Minibinder design against mitomycin resistance protein

The target is mitomycin resistance protein, or possibly a single domain of it, and the binder is a helical miniprotein of 94 residues.

Target sequence: MSSPDRRDDTTGQTDLLELANVGPAVARHLARVGITRTGQLAGLDPVELYDRLCALDGRRYDPCLLDTFMSAVEQADGGPARPWWDYTAGRKRLLSERVR

Starting design: SKEIRELFWSLYEGVDSEDFLDGVNEEEIKRIQDAFYREIKDIPGDVEEIARVLRRFVRRHPEVKNEEILARLVLKILYIKYGEEELKEIIKRL

Predicted structure:
Amino acid sequence: MSSPDRRDDTTGQTDLLELANVGPAVARHLARVGITRTGQLAGLDPVELYDRLCALDGRRYDPCLLDTFMSAVEQADGGPARPWWDYTAGRKRLLSERVR
Amino acid sequence: SKEIRELFWSLYEGVDSEDFLDGVNEEEIKRIQDAFYREIKDIPGDVEEIARVLRRFVRRHPEVKNEEILARLVLKILYIKYGEEELKEIIKRL
Repeated sequence: MSSPDRRDDTTGQTDLLELANVGPAVARHLARVGITRTGQLAGLDPVELYDRLCALDGRRYDPCLLDTFMSAVEQADGGPARPWWDYTAGRKRLLSERVR
Repeated sequence: SKEIRELFWSLYEGVDSEDFLDGVNEEEIKRIQDAFYREIKDIPGDVEEIARVLRRFVRRHPEVKNEEILARLVLKILYIKYGEEELKEIIKRL
């Protein structure tokens, strides 16, 4: 059997790859937390997705990956296609508001 | 080229580090991020094409070669988008 896990793999041209910031690596991460199509992202909490991925692998991923998930969810909600580094300030501001 | 390939190999082991942007010139970081994003945003995963783009980008932006933080930034962008296996293949083709 030479086929990869095709339903959760980028080999089959998933519509996730059309999202800004989402290449093969981000698509694989999303598949591991149950997301294989853009419509599944709509209305989701990107922090929960990130936490789920980290728990699954027993490690903390680079927070830029969380910024990428934030971008992906926003795009699925009809928002803009912006690079992931545009989301870093918003993430940090949210954390700052919690501690004020 | 051999010089560019060796540069990116030397930085490869630290590519998943969280702390590469501490204390950097934010305006220069933003400029390089946006310029490189424009070059690669529509390339889904063709490592040969990405390697050609990266070589051209470094030639046009020599600061990437001369400032470690900018080289790490470009490498990080590729790592996040394409992943570890594709990044290895991209570097091999430089």

The site on the target spans the stretch from L17 to R28, a segment from R59 to T68 that includes D62 and C64, and a helical region bearing W84, W85, T88, R91 and K92. Target and binder are modelled together, so every structure and binding outcome here is a prediction rather than a measurement. Each mutant is built on the current lead, initially the starting design, and compared with it. All replacements are in the binder.

1. G83Y, in the loop after helix 5, ranks lower than the starting design. The glycine only grazes target A25 and R28, and with tyrosine there the binder cannot be placed reliably. The loop may need glycine's flexibility or lack room for a ring.

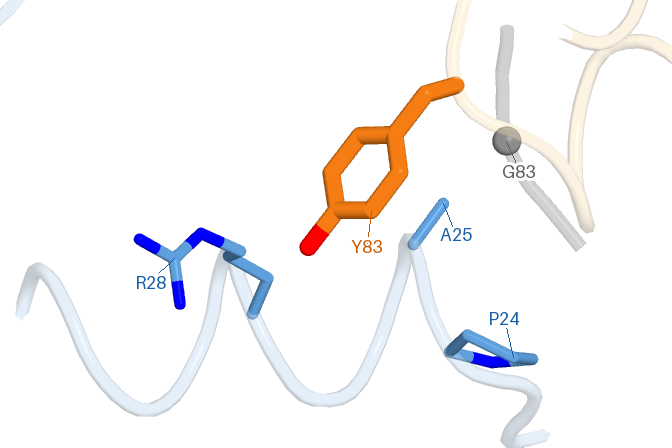
G83Y beside target P24, A25 and R28, with the old side chain in gray, the new one in orange and target residues in blue. Throughout, dashed lines are the polar contacts of just the one model drawn; the text follows the consensus of the predictions, so the two can differ.

2. With K81M/Y82V in helix 5, the modelled interface deteriorates. M81 keeps the backbone hydrogen bond to target A25 and adds contact with target N21 and G23, while V82 brushes only A25. Helix 2 gives up its salt bridge to target D86, hydrogen bond to W85 and contact with P83, which may outweigh the local gain.

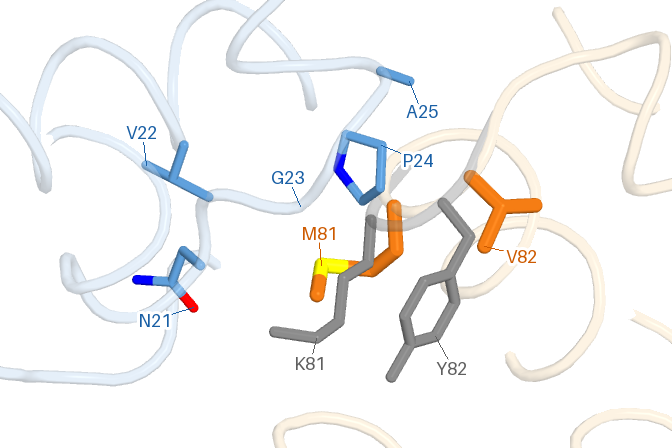
K81M/Y82V with target residues N21 through A25.

3. E18W/Y37I brings a large predicted loss. In the lead, the binder's loop residue E18 rests against target P63, and Y37 in helix 2 lies against target P83 and W85. The mutant has no dependable binding geometry, and this pair alone cannot show which replacement is responsible.

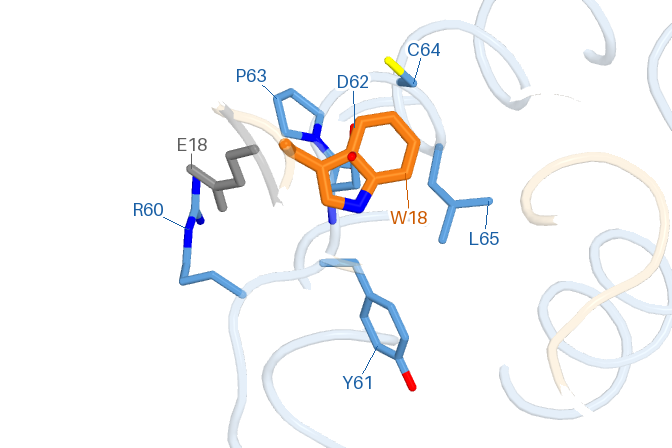
E18W overlaid on the lead's pose, with target R60 through L65.

4. E18F/Q33L leaves the ranking essentially unchanged. F18 loses the glutamate's contact with target P63 and finds no lasting partner, while L33 in helix 2 sits against target W85 as the glutamine did. Both could be neutral, or their effects could cancel. The starting design remains the lead.

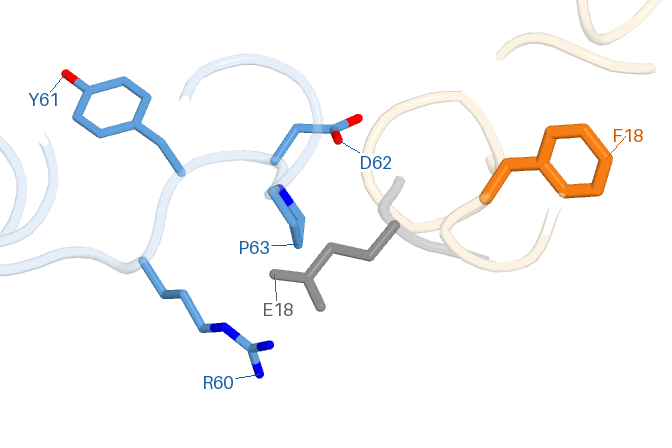
E18F near target R60, Y61, D62 and P63.

5. K76E/I77L, in helix 5, ranks far worse. Binder K76 forms a salt bridge with target D62 and I77 leans on target W85, whereas the mutant's placement is uncertain. Putting a negative charge opposite an aspartate is a likely cause, though the change of shape at 77 may contribute.

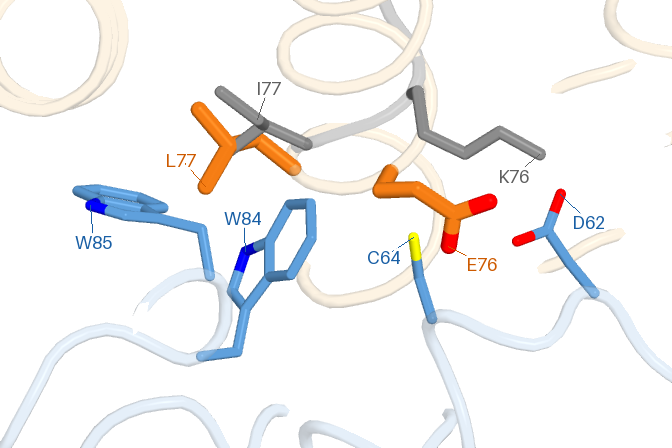
K76E/I77L with target D62, C64, W84 and W85.

6. I77M/E86L ranks lower. It alters the isoleucine touching target W85 and removes the salt bridge from E86, in helix 6, to target R28. The resulting complex is too uncertain to assign the loss to either replacement.

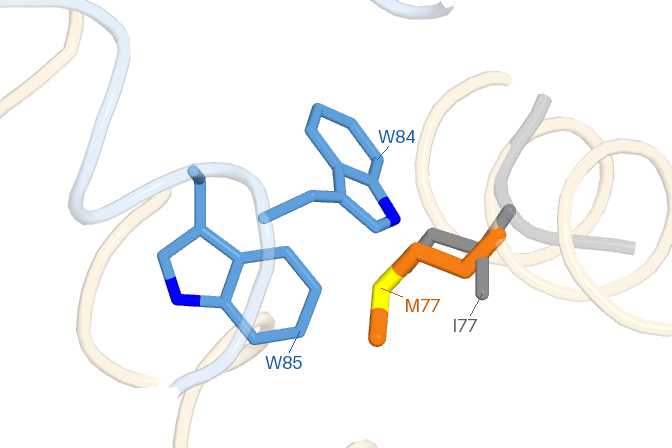
I77M next to target W84 and W85.

7. Y37I on its own causes a large predicted loss. Without the tyrosine against target P83 and W85, the binder has no well-defined position. A short, branched side chain probably cannot stand in for a flat ring against proline and tryptophan. This replacement could be enough to account for mutant 3.

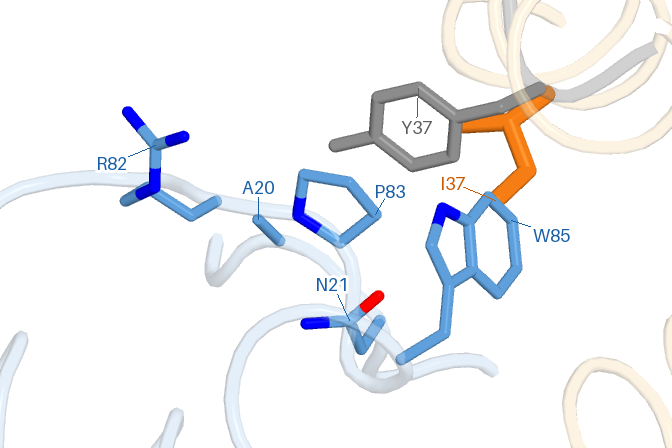
Y37I overlaid on the lead's pose, with target A20, N21, R82, P83 and W85.

8. The modelled interface deteriorates with Q33H/P44D. Binder Q33 touches target W85, and P44, in a loop, just reaches target P24. No trustworthy arrangement emerges for the mutant. Histidine may fit poorly against the tryptophan, or the loop may depend on proline's rigidity.

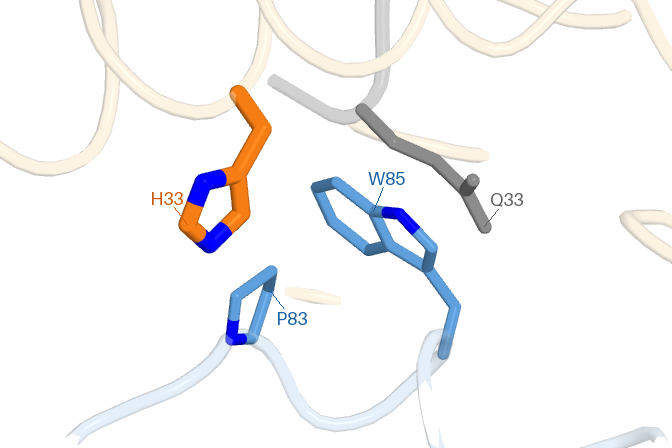
Q33H beside target P83 and W85.

9. D16E/E86A ranks about level with the lead and is not kept. Loop residue 16 trades its salt bridge with target R59 for a faint contact with target D62, and A86 loses the bridge to target R28. Neither of these charge pairs appears essential.

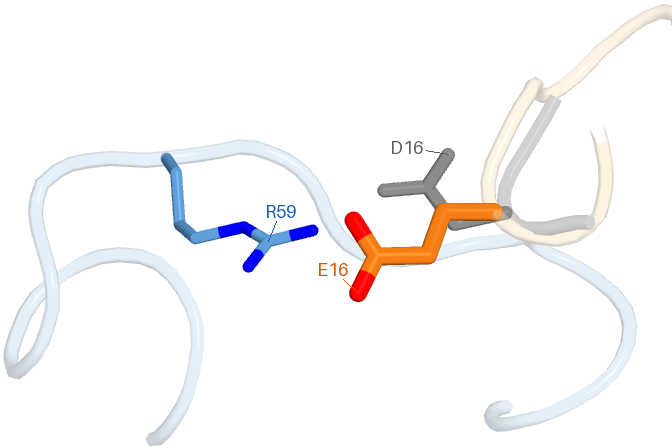
D16E near target R59.

10. Q33L/E86F ranks far higher and becomes the current lead. L33 presents a nonpolar surface to target W85, while F86 gives up the bridge to target R28 and makes no consistent contact. Elsewhere, binder E18 pairs with target R91, L21 meets target C64 and V24 meets target W85, although I80 leaves target W84. These shifts suggest a reseated binder. Q33L brought no gain alongside E18F, and E86F is not tested alone, so the credit belongs to the pair.

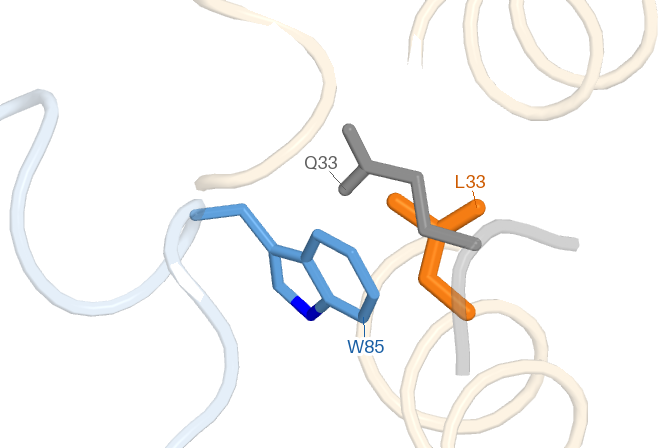
Q33L against target W85.

11. K76I/G83M ranks far worse than the new lead. K76 bridges to target D62 and also lies along target C64 and W84, while G83 skims target A25. The mutant cannot be positioned with confidence. Both the lost charge and the crowded loop are plausible causes, consistent with mutants 5 and 1.

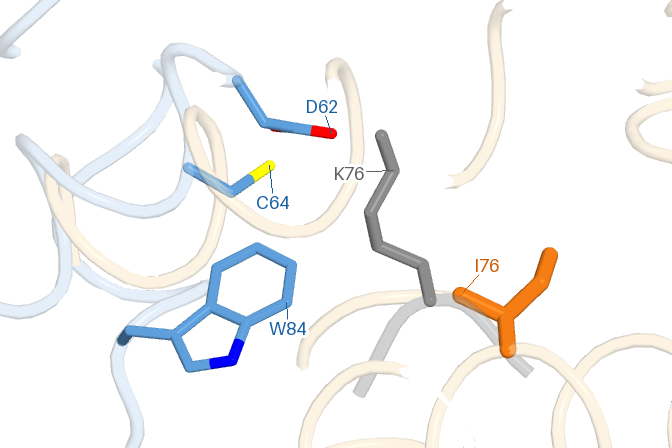
K76I overlaid on the lead's pose, with target D62, C64 and W84.

12. Y79K, in helix 5, gives a predicted gain and is carried forward. The tyrosine makes only marginal contact with target D62, and the lysine only marginal contact with target A25, so the contacts do not explain the result. Extra positive charge in the neighbourhood of D62 may help.

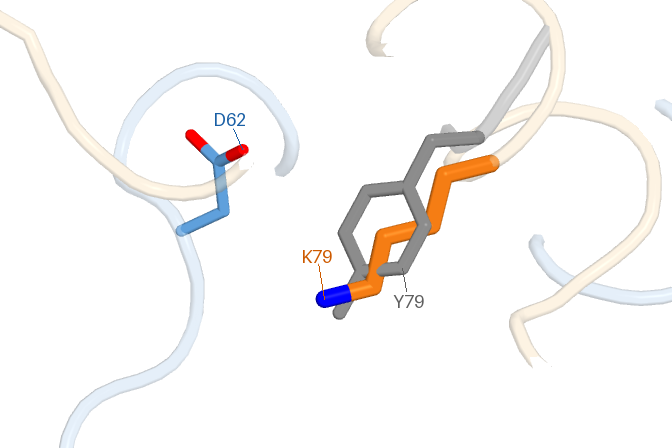
Y79K near target D62.

13. K81W ranks lower. The tryptophan keeps the backbone hydrogen bond to target A25 and spreads over target N21 through P24, and binder I29 reaches target W85. However, binder V24 leaves W85, I77 leaves target W84, and K30 loses its bridge to target D86. In this background, the ring seems to gain its surface at the expense of contacts across the site.

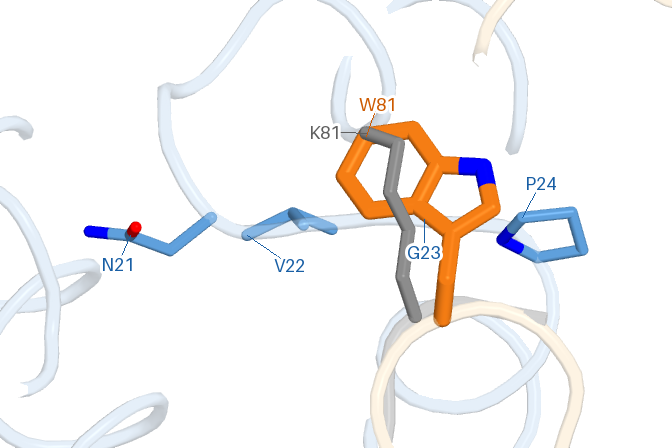
K81W with target N21, V22, G23 and P24.

14. With Y82E, the modelled interface deteriorates sharply. The tyrosine lies against target P24, whereas the glutamate scarcely reaches P24 or A25. Binder P44, K81 and F86 pick up contacts with target L17, G23 and P24 respectively, but I77 loses target W84. A carboxylate is probably a poor substitute for a ring on this nonpolar patch.

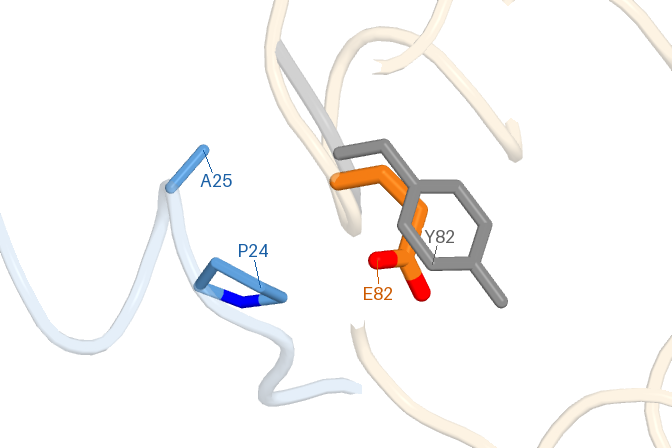
Y82E beside target P24 and A25.

15. I80L/K81W ranks better and becomes the current lead. L80, in helix 5, keeps the isoleucine's contacts with target C64 and W84 and adds target L65, while W81 again covers target N21 through P24. Binder L21 now touches target W84, and Y37 hydrogen bonds to it. Against that, K30 loses target D86, I77 loses W84, and binder E18 nears the like-charged target D67. Since K81W alone ranks lower, I80L makes the difference here, perhaps by letting the helix settle with the ring in place. Its effect without W81 is unknown.

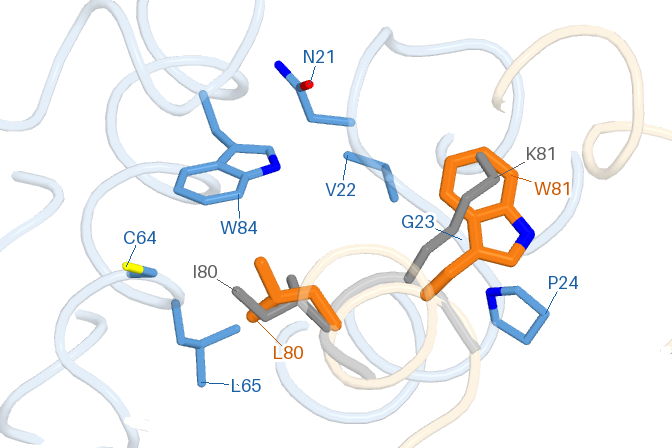
I80L/K81W with target N21 through P24, C64, L65 and W84.

16. L75M/I77Q, both in helix 5, makes no appreciable difference and is not kept. Position 75 stays clear of the target, and Q77 exchanges nonpolar contact with target W85 for a hydrogen bond to target W84. Binder K79, L80 and E84 gain target D62, T68 and R59 respectively, while L21, V24 and Y37 lose interactions with the tryptophans. The exchanges appear to balance.

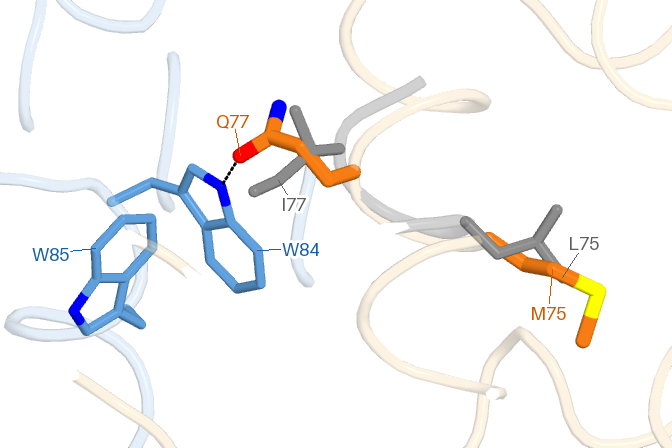
L75M/I77Q with target W84 and W85.

17. E18D ranks about the same, so the lead stands. The shorter side chain leaves target P63 and the unfavorable proximity of target D67, keeps the bridge to target R91 and also engages target K92. Binder D22 pairs with K92 too, while L73 and K76 add contact with target W85 and D62. The contacts look better, yet they yield no predicted gain.

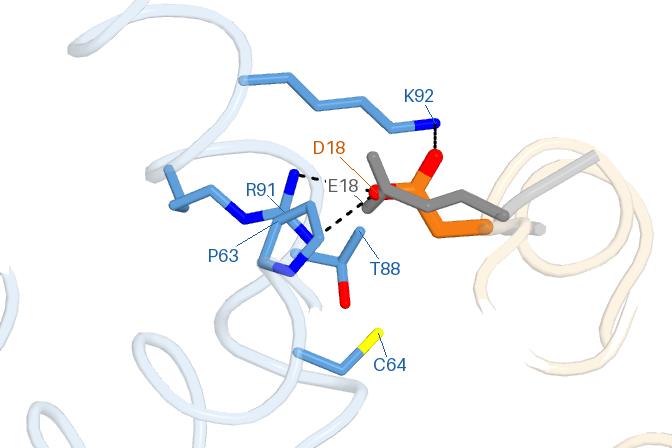
E18D with target P63, C64, T88, R91 and K92.

The best design overall is mutant 15, which carries Q33L/Y79K/I80L/K81W/E86F. It ranks far higher than the starting design, and its interface is modelled with confidence.

Final design: SKEIRELFWSLYEGVDSEDFLDGVNEEEIKRILDAFYREIKDIPGDVEEIARVLRRFVRRHPEVKNEEILARLVLKILKLWYGEEFLKEIIKRL

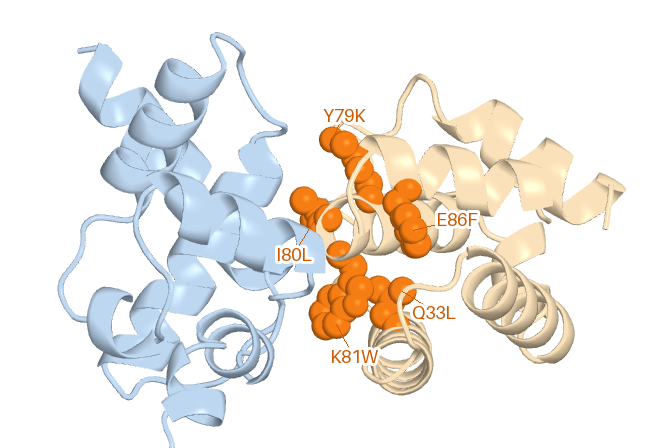
The whole final complex, with the target in pale blue, the binder in pale orange and side chains that differ from the start as orange spheres.

The predictions favor a binder that surrounds target W84 and W85 with largely nonpolar side chains. Binder L21, V24, L33, Y37, I77 and L80 do this, with L80 also reaching target C64 and L65. The tyrosine at 37 has direct support, since isoleucine there brings a large predicted loss. Position 77 seems more tolerant, accepting glutamine alongside L75M.

Around target N21 through P24, the models favor aromatic residues at binder positions 81 and 82, but W81 is a predicted gain only in company with L80. Opposite target D62 they favor positive charge, and both K76 and K79 form salt bridges with it in the final complex. Either acidic residue at binder position 18 can pair with target R91. F86 is best retained with L33, although it has no consistent target contact.

The changes to avoid, on these predictions, are a small branched residue at 37, an acid at 82 and a bulky residue in place of G83. Removing the lysine at 76 also looks risky, though it is tested only in pairs. Added contacts alone do not ensure a higher rank, so each replacement is best judged by what happens across the whole interface.